Engineer: The target is a probable phenylacetate degradation protein from Bacillales: MAQEELQLHEGLEATCWELLQQVTDPEIPVISMVEMGMIHKVRVEADVVHVEVLPTFVGCPALEIMKRNITEKLVEAEGINQVQVAFVYDPAWTSDRIALDARDKLKSFGIAPPPLDFKPGDTWEVACPYCDSPYTQMENLFGPAACRSILYCRHCKNPFEALKPIY

The starting design is a 78-residue minibinder: SRKLYNFLDYLLKEFKKAIDSSEDDFIRMIEDVARKNESMRYNRDVQMILELLYAVAEHKQGRKYLFHQLEIIKHLLQ

Here is the predicted structure of the unmutated complex.
């Protein structure tokens, strides 16, 4: 009996993780919040799912949209009647949390992925996501979202965006 | 740009002094920084930073998080 209840909750948690793969970042629609490394914890208690989300940048106006999208997706699961989403700052989100296999999706959307293992003292060098040229320059520190910058490729003459390394 | 870097450097020093202050004192810090950097007031990136500061004014943990992020961003401009 206790083993059956544990197995049901583990199955429902796995279902929630799979459903969350379908919840995209409202500001980067080609990747999921899971691929962005924003989902910290998923826990099921009876028919309530608790989700902890790490925001990529504080003060993001999309937090309420994220909460709504997560809630609407997870209530699709049979056995879930309530979803509680909390935004947490510990641990802090870092750009290394972005899934390795999501980085090509970012490039295809015209967003240069952040460098891995970026440390204090490192220089942020950005390659163009279209032509891989290192001859790029920053136009704006902030793009449409605070976590992105706007750059220009001097080789292929295209503007593009880059995700900032956050450590 | 050097102008944006200098703005962030000035802002972060004032931000640190006010990081644990009342909401009203924190908002006063934001307005004082904007006033003392009038030449940068209409810069698009500066406006984004000011909006972020207002967004965290009532939440001291949010202020600490933003401070850290802006320190990283200043580093990226070097």
């Amino acid at each position: 009996m206790a083993q059956e209840e544990l197995q049901l909750h583990e199955g429902l948690e796995a279902t929630c993780w799979e459903l969350l793969q379908q919840v995209t970042d409202p500001e980067i629609p080609v990747i999921s919040m899971v691929e962005m490394g924003m989902i910290h914890k998923v826990r099921v208690e009876a028919d309530v799912v608790h989700v902890e989300v790490l925001p990529t940048f504080v003060g993001c106006p999309a937090l309420e949209i994220m909460k709504r999208n997560i809630t609407e997706k997870l209530v699709e699961a049979e056995g879930i009647n309530q979803v509680q989403v909390a935004f947490v700052y510990d641990p802090a989100w870092t750009s290394d949390r972005i899934a390795l296999d999501a980085r090509d999706k970012l490039k295809s959307f015209g967003i240069a992925p952040p460098p891995l293992d970026f440390k204090p003292g490192d220089t942020w060098e950005v390659a163009c996501p279209y032509c891989d040229s290192p001859y790029t320059q920053m136009e704006n520190l902030f793009g449409p979202a605070a976590c992105r910058s706007i750059l220009y490729c001097r080789h292929c003459k295209n503007p593009f965006e880059a995700l900032k390394p956050i450590y | 740009s050097r102008k944006l870097y200098n703005f962030l450097d000035y802002l972060l020093k004032e931000f640190k002094k006010a990081i644990d202050s009342s909401e009203d004192d924190f908002i006063r810090m934001i307005e004082d920084v904007a006033r003392k950097n009038e030449s940068m007031r209409y810069n698009r990136d500066v406006q984004m930073i000011l909006e972020l500061l207002y967004a965290v004014a009532e939440h001291k943990q949010g202020r600490k998080y933003l401070f850290h992020q802006l320190e990283i961003i200043k580093h990226l401009l070097q």

How does it sit?

Analyst: Structures and outcomes here are computed predictions, not measurements. The binder mainly lays helices 3 and 4 against target loops. Its Asp45 and Gln69 hydrogen-bond to the target backbone, while nonpolar side chains meet target Phe57, Val58, Leu141 and Phe142. Each design is compared with the parent, the best so far.

Engineer: What do Asp45Val and Ala55Leu do in binder helix 3?

Analyst: They are predicted to impair binding severely, leaving no reliable pose. Valine cannot replace Asp45's hydrogen bonds to the backbone of target Leu141 and Phe142, and leucine may crowd target Gly59, which alanine only grazes. Either could be responsible.

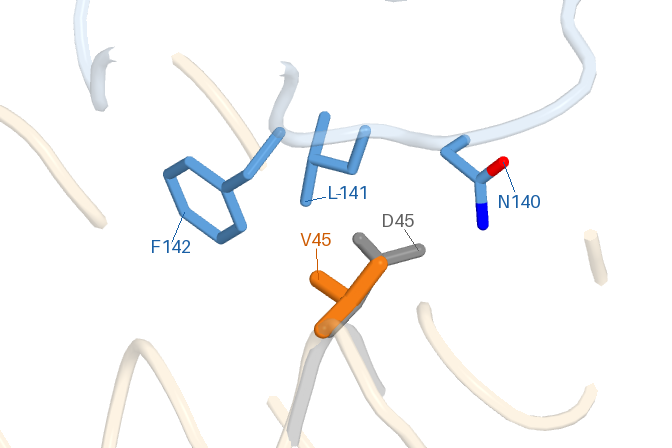
Asp45Val is overlaid on the parent's pose near target Asn140, Leu141 and Phe142, with the old side chain gray, the new orange and the target blue. These views use one predicted model apiece and draw its polar contacts as dashes; a bond that most other predictions lack is treated as absent in the text.

Engineer: And Leu66Val with Gln69Ile, in helix 4?

Analyst: That design is far less likely to bind, by the model, and cannot be placed confidently. In the parent, Leu66 rests on target Val58, and Gln69 bonds to the backbone of target Thr56 and Val58. Losing glutamine's amide may be costly, though shortening position 66 could contribute.

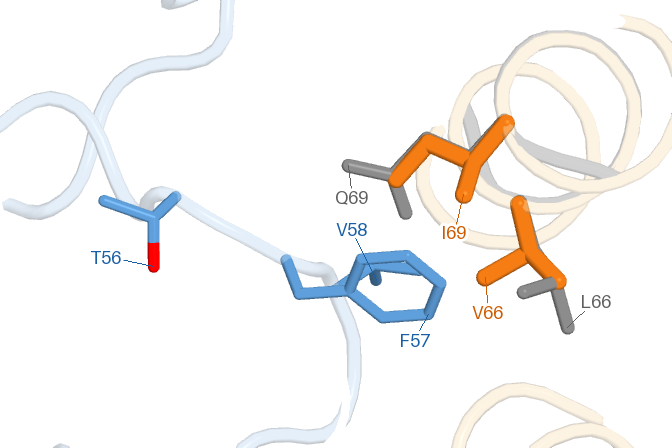
Gln69Ile and Leu66Val are overlaid on the parent's pose beside target Thr56, Phe57 and Val58.

Engineer: What about Asp45Tyr with Leu52His, in helix 3?

Analyst: The pair is predicted to impair binding. Tyrosine hydrogen-bonds to target Asn140 but gives up aspartate's backbone bonds, plausibly a poor trade. Histidine keeps target Phe57 and Gly59 while losing Ala146, and binder Leu4 and Arg44 also lose contacts.

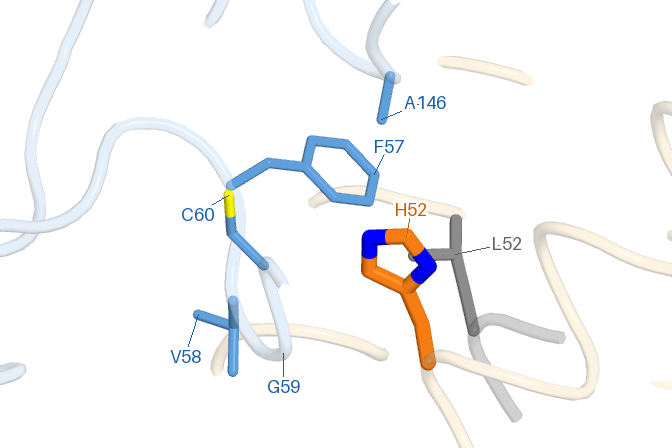
Leu52His is shown with target Phe57, Gly59 and Ala146.

Engineer: How do Leu66Met and Leu76Val fare in helix 4?

Analyst: By the model, this design is less likely to bind. Methionine adds contact with target Phe57, but valine keeps only target Trp124 and Pro165, losing Phe118 and Lys164. Valine may be too short, although its effect is not isolated.

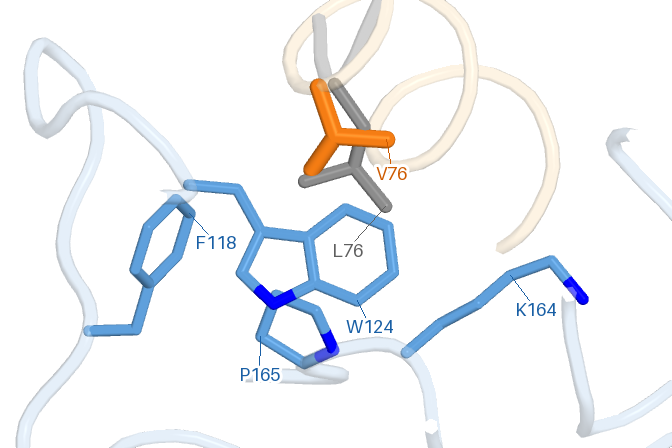
Leu76Val is shown among target Phe118, Trp124, Lys164 and Pro165.

Engineer: And Ile49Trp alone, in helix 3?

Analyst: It is predicted to impair binding greatly. Both side chains lie against target Phe142, but binder Ile73 loses its contact there. The bulky indole may disturb neighboring packing.

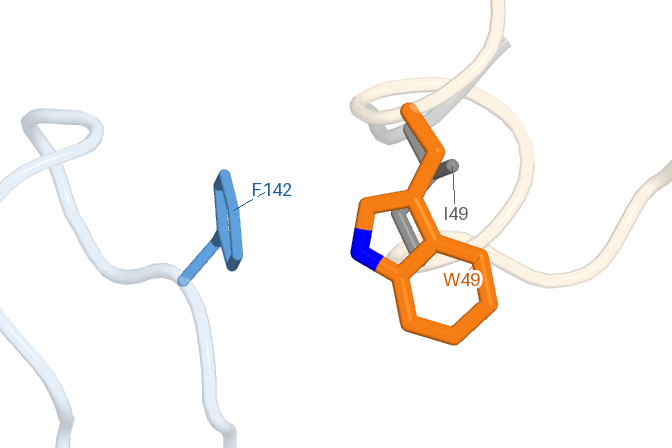
Ile49Trp is shown beside target Phe142.

Engineer: What happens with Gln69Met and Ile73Phe, in helix 4?

Analyst: The design is much less likely to bind, by the model, and has no dependable pose. Methionine lacks glutamine's hydrogen-bonding amide, and phenylalanine may overfill Ile73's space among target Phe57, Leu141, Phe142 and Lys164. Their effects cannot be separated.

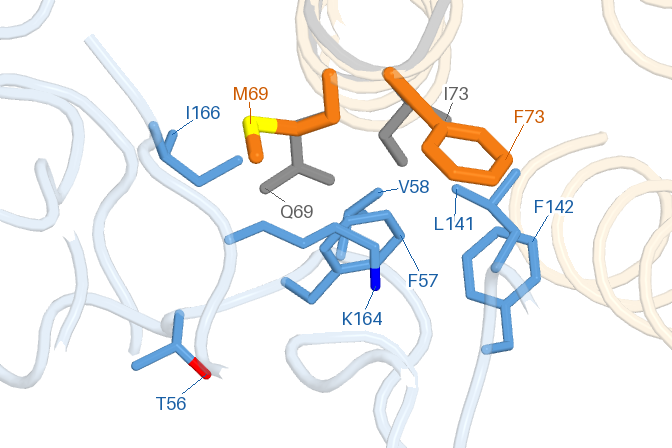
Ile73Phe and Gln69Met are overlaid on the parent's pose near target Thr56, Phe57, Leu141 and Lys164.

Engineer: How about His59Glu in a loop, with Gly62Ala in helix 4?

Analyst: Together they are predicted to improve binding, and both enter the parent. Glutamate brushes target Tyr89, whereas histidine has no stable contact. Alanine rests on that ring, whereas glycine only grazes target Val58. Its methyl may add packing and steady the helix, but neither swap earns sole credit.

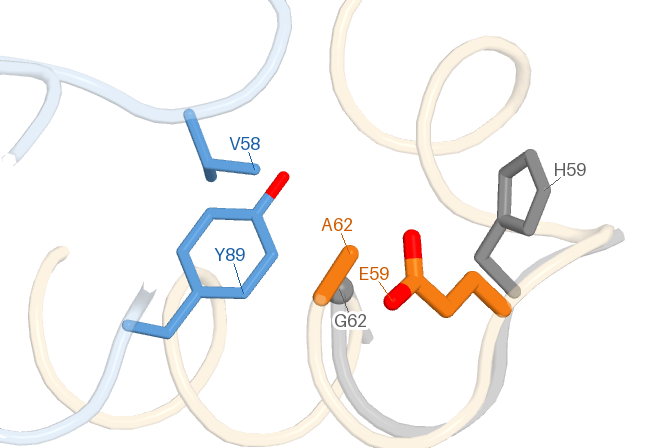
Gly62Ala and His59Glu are shown with target Val58 and Tyr89.

Engineer: From that parent, what do Leu52Phe and Ala62Ile do?

Analyst: Predicted binding is about the same, so the parent stays. Phenylalanine trades target Gly59 for Phe142, and isoleucine reaches target Val58 as well as Tyr89. The extra nonpolar bulk brings no evident net benefit.

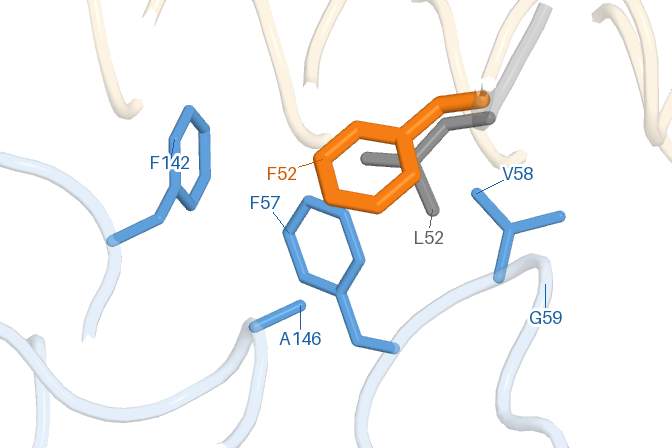
Leu52Phe is shown with target Phe57, Gly59, Phe142 and Ala146.

Engineer: And His75Leu, late in helix 4?

Analyst: It leaves predicted binding essentially unchanged and is not kept. Histidine hydrogen-bonds to target Gly121, Asp122 and Tyr167, while leucine merely skims Tyr167. Those bonds may be worth little more than bonds to water.

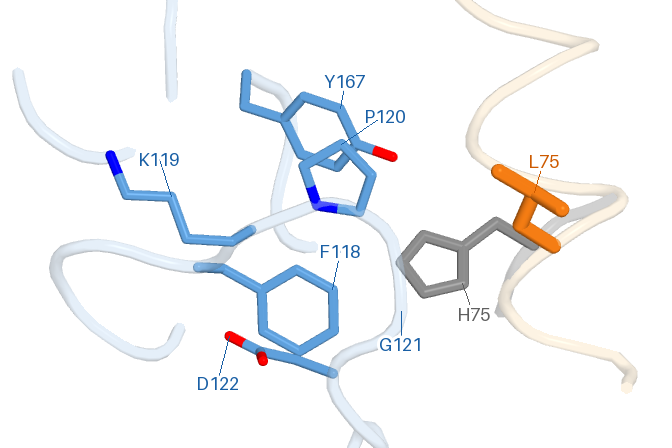
His75Leu is shown near target Phe118, Gly121, Asp122 and Tyr167.

Engineer: What about His68Phe, in the same helix?

Analyst: The design is about as likely to bind, by the model, so histidine stays. Phenylalanine loses the backbone bond to target Tyr167 and finds no lasting contact. That bond seems dispensable, or new packing by binder Ala55 and Leu66 compensates.

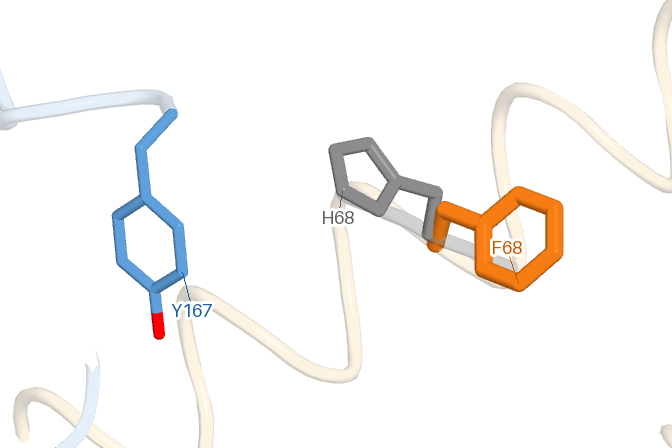
His68Phe is shown with target Tyr167.

Engineer: And Tyr65Ala, also in helix 4?

Analyst: This swap is predicted to improve binding and joins the parent. Alanine gives up backbone bonds to target Pro55 and Trp93 but still touches Val58 and Tyr89. Binder Ala55, Leu66 and Gln69 gain packing against target Gly59, Phe57 and Val58 respectively, though binder Val56 loosens. Removing the ring may let the helices settle against that loop.

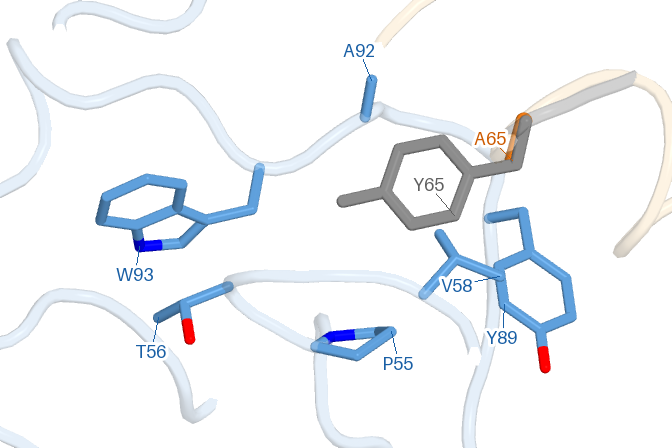
Tyr65Ala is shown among target Pro55, Val58, Tyr89 and Trp93.

Engineer: What does Leu52Ser do to this parent?

Analyst: Predicted binding hardly moves, and leucine stays. Serine keeps target Phe57 but loses Gly59 and Ala146, while binder Ile73 and Leu77 pick up target Phe142 and Met138. A large side chain seems unnecessary here.

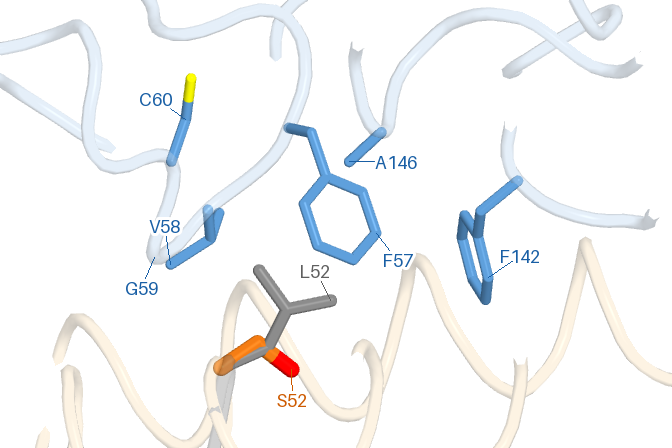
Leu52Ser is shown near target Phe57, Gly59 and Ala146.

Engineer: How about Val56Glu in helix 3 with Ile73Arg in helix 4?

Analyst: They are predicted to impair binding sharply, and no trustworthy pose emerges. In the parent, Ile73 sits among target Phe57, Leu141 and Lys164, so arginine would probably bury a charge near another positive group. Glutamate could also hurt where valine skims target Val58 and Gly59.

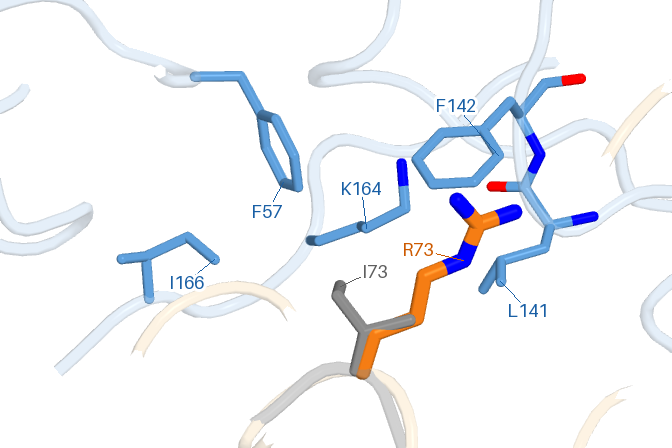
Ile73Arg is overlaid on the parent's pose among target Phe57, Leu141 and Lys164.

Engineer: And Gln61Ile with Leu76Ile, at opposite ends of helix 4?

Analyst: Binding is predicted to stay about level, and neither is kept. Ile61 meets target Tyr89 more fully than glutamine does. Ile76 loses target Phe118 but, unlike valine, retains Lys164, suggesting it has enough reach.

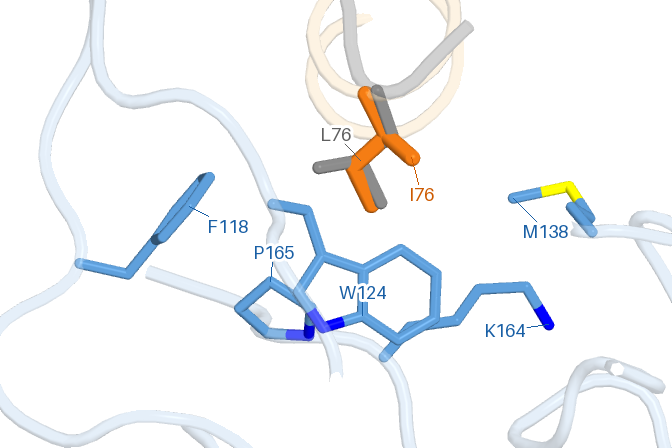
Leu76Ile is shown with target Phe118, Trp124, Lys164 and Pro165.

Engineer: What about Gln61Ser with Ala65Phe?

Analyst: That design is less likely to bind, by the model. Serine, like glutamine, only grazes target Tyr89. Phenylalanine touches target Phe57, Tyr89 and Ala92, but binder Ala55, Leu66 and Gln69 lose the packing gained with Tyr65Ala. This fits a preference for a small residue at 65, though serine may contribute.

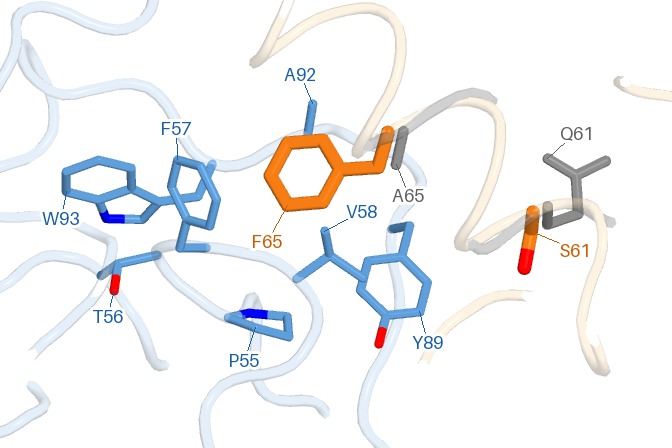
Ala65Phe and Gln61Ser are shown with target Phe57, Val58, Tyr89 and Ala92.

Engineer: Which design ranks best overall?

Analyst: The one carrying His59Glu, Gly62Ala and Tyr65Ala, which by the model is far more likely to bind than the start: SRKLYNFLDYLLKEFKKAIDSSEDDFIRMIEDVARKNESMRYNRDVQMILELLYAVAEEKQARKALFHQLEIIKHLLQ

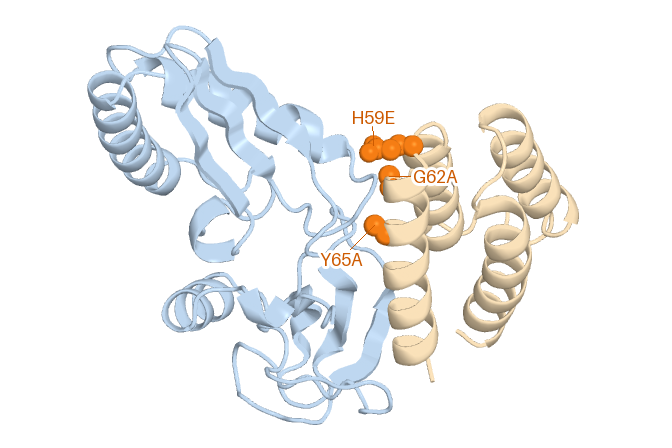
The final complex shows the target in pale blue and the binder in pale orange, with the His59Glu, Gly62Ala and Tyr65Ala side chains as orange spheres.

Engineer: So what does this target want from a binder?

Analyst: The predictions favor polar side chains that bond to its loop backbones, surrounded by closely fitting nonpolar ones. Binder Asp45 and Gln69 supply the bonds, Ile49 and Ile73 meet the patch formed by target Phe57, Leu141 and Phe142, and leucine or isoleucine at binder position 76 reaches target Trp124 and Lys164. Apart from Ile49, that reading rests on paired swaps.

Near target Val58 and Tyr89, they favor alanine at binder position 65, along with the Glu59 and Ala62 pair. Binder positions 52, 68 and 75 tolerate some change despite their contacts. The predictions argue against replacing Asp45 or Gln69, and against tryptophan at 49, a ring at 65, a ring or positive charge at 73, and valine at 76.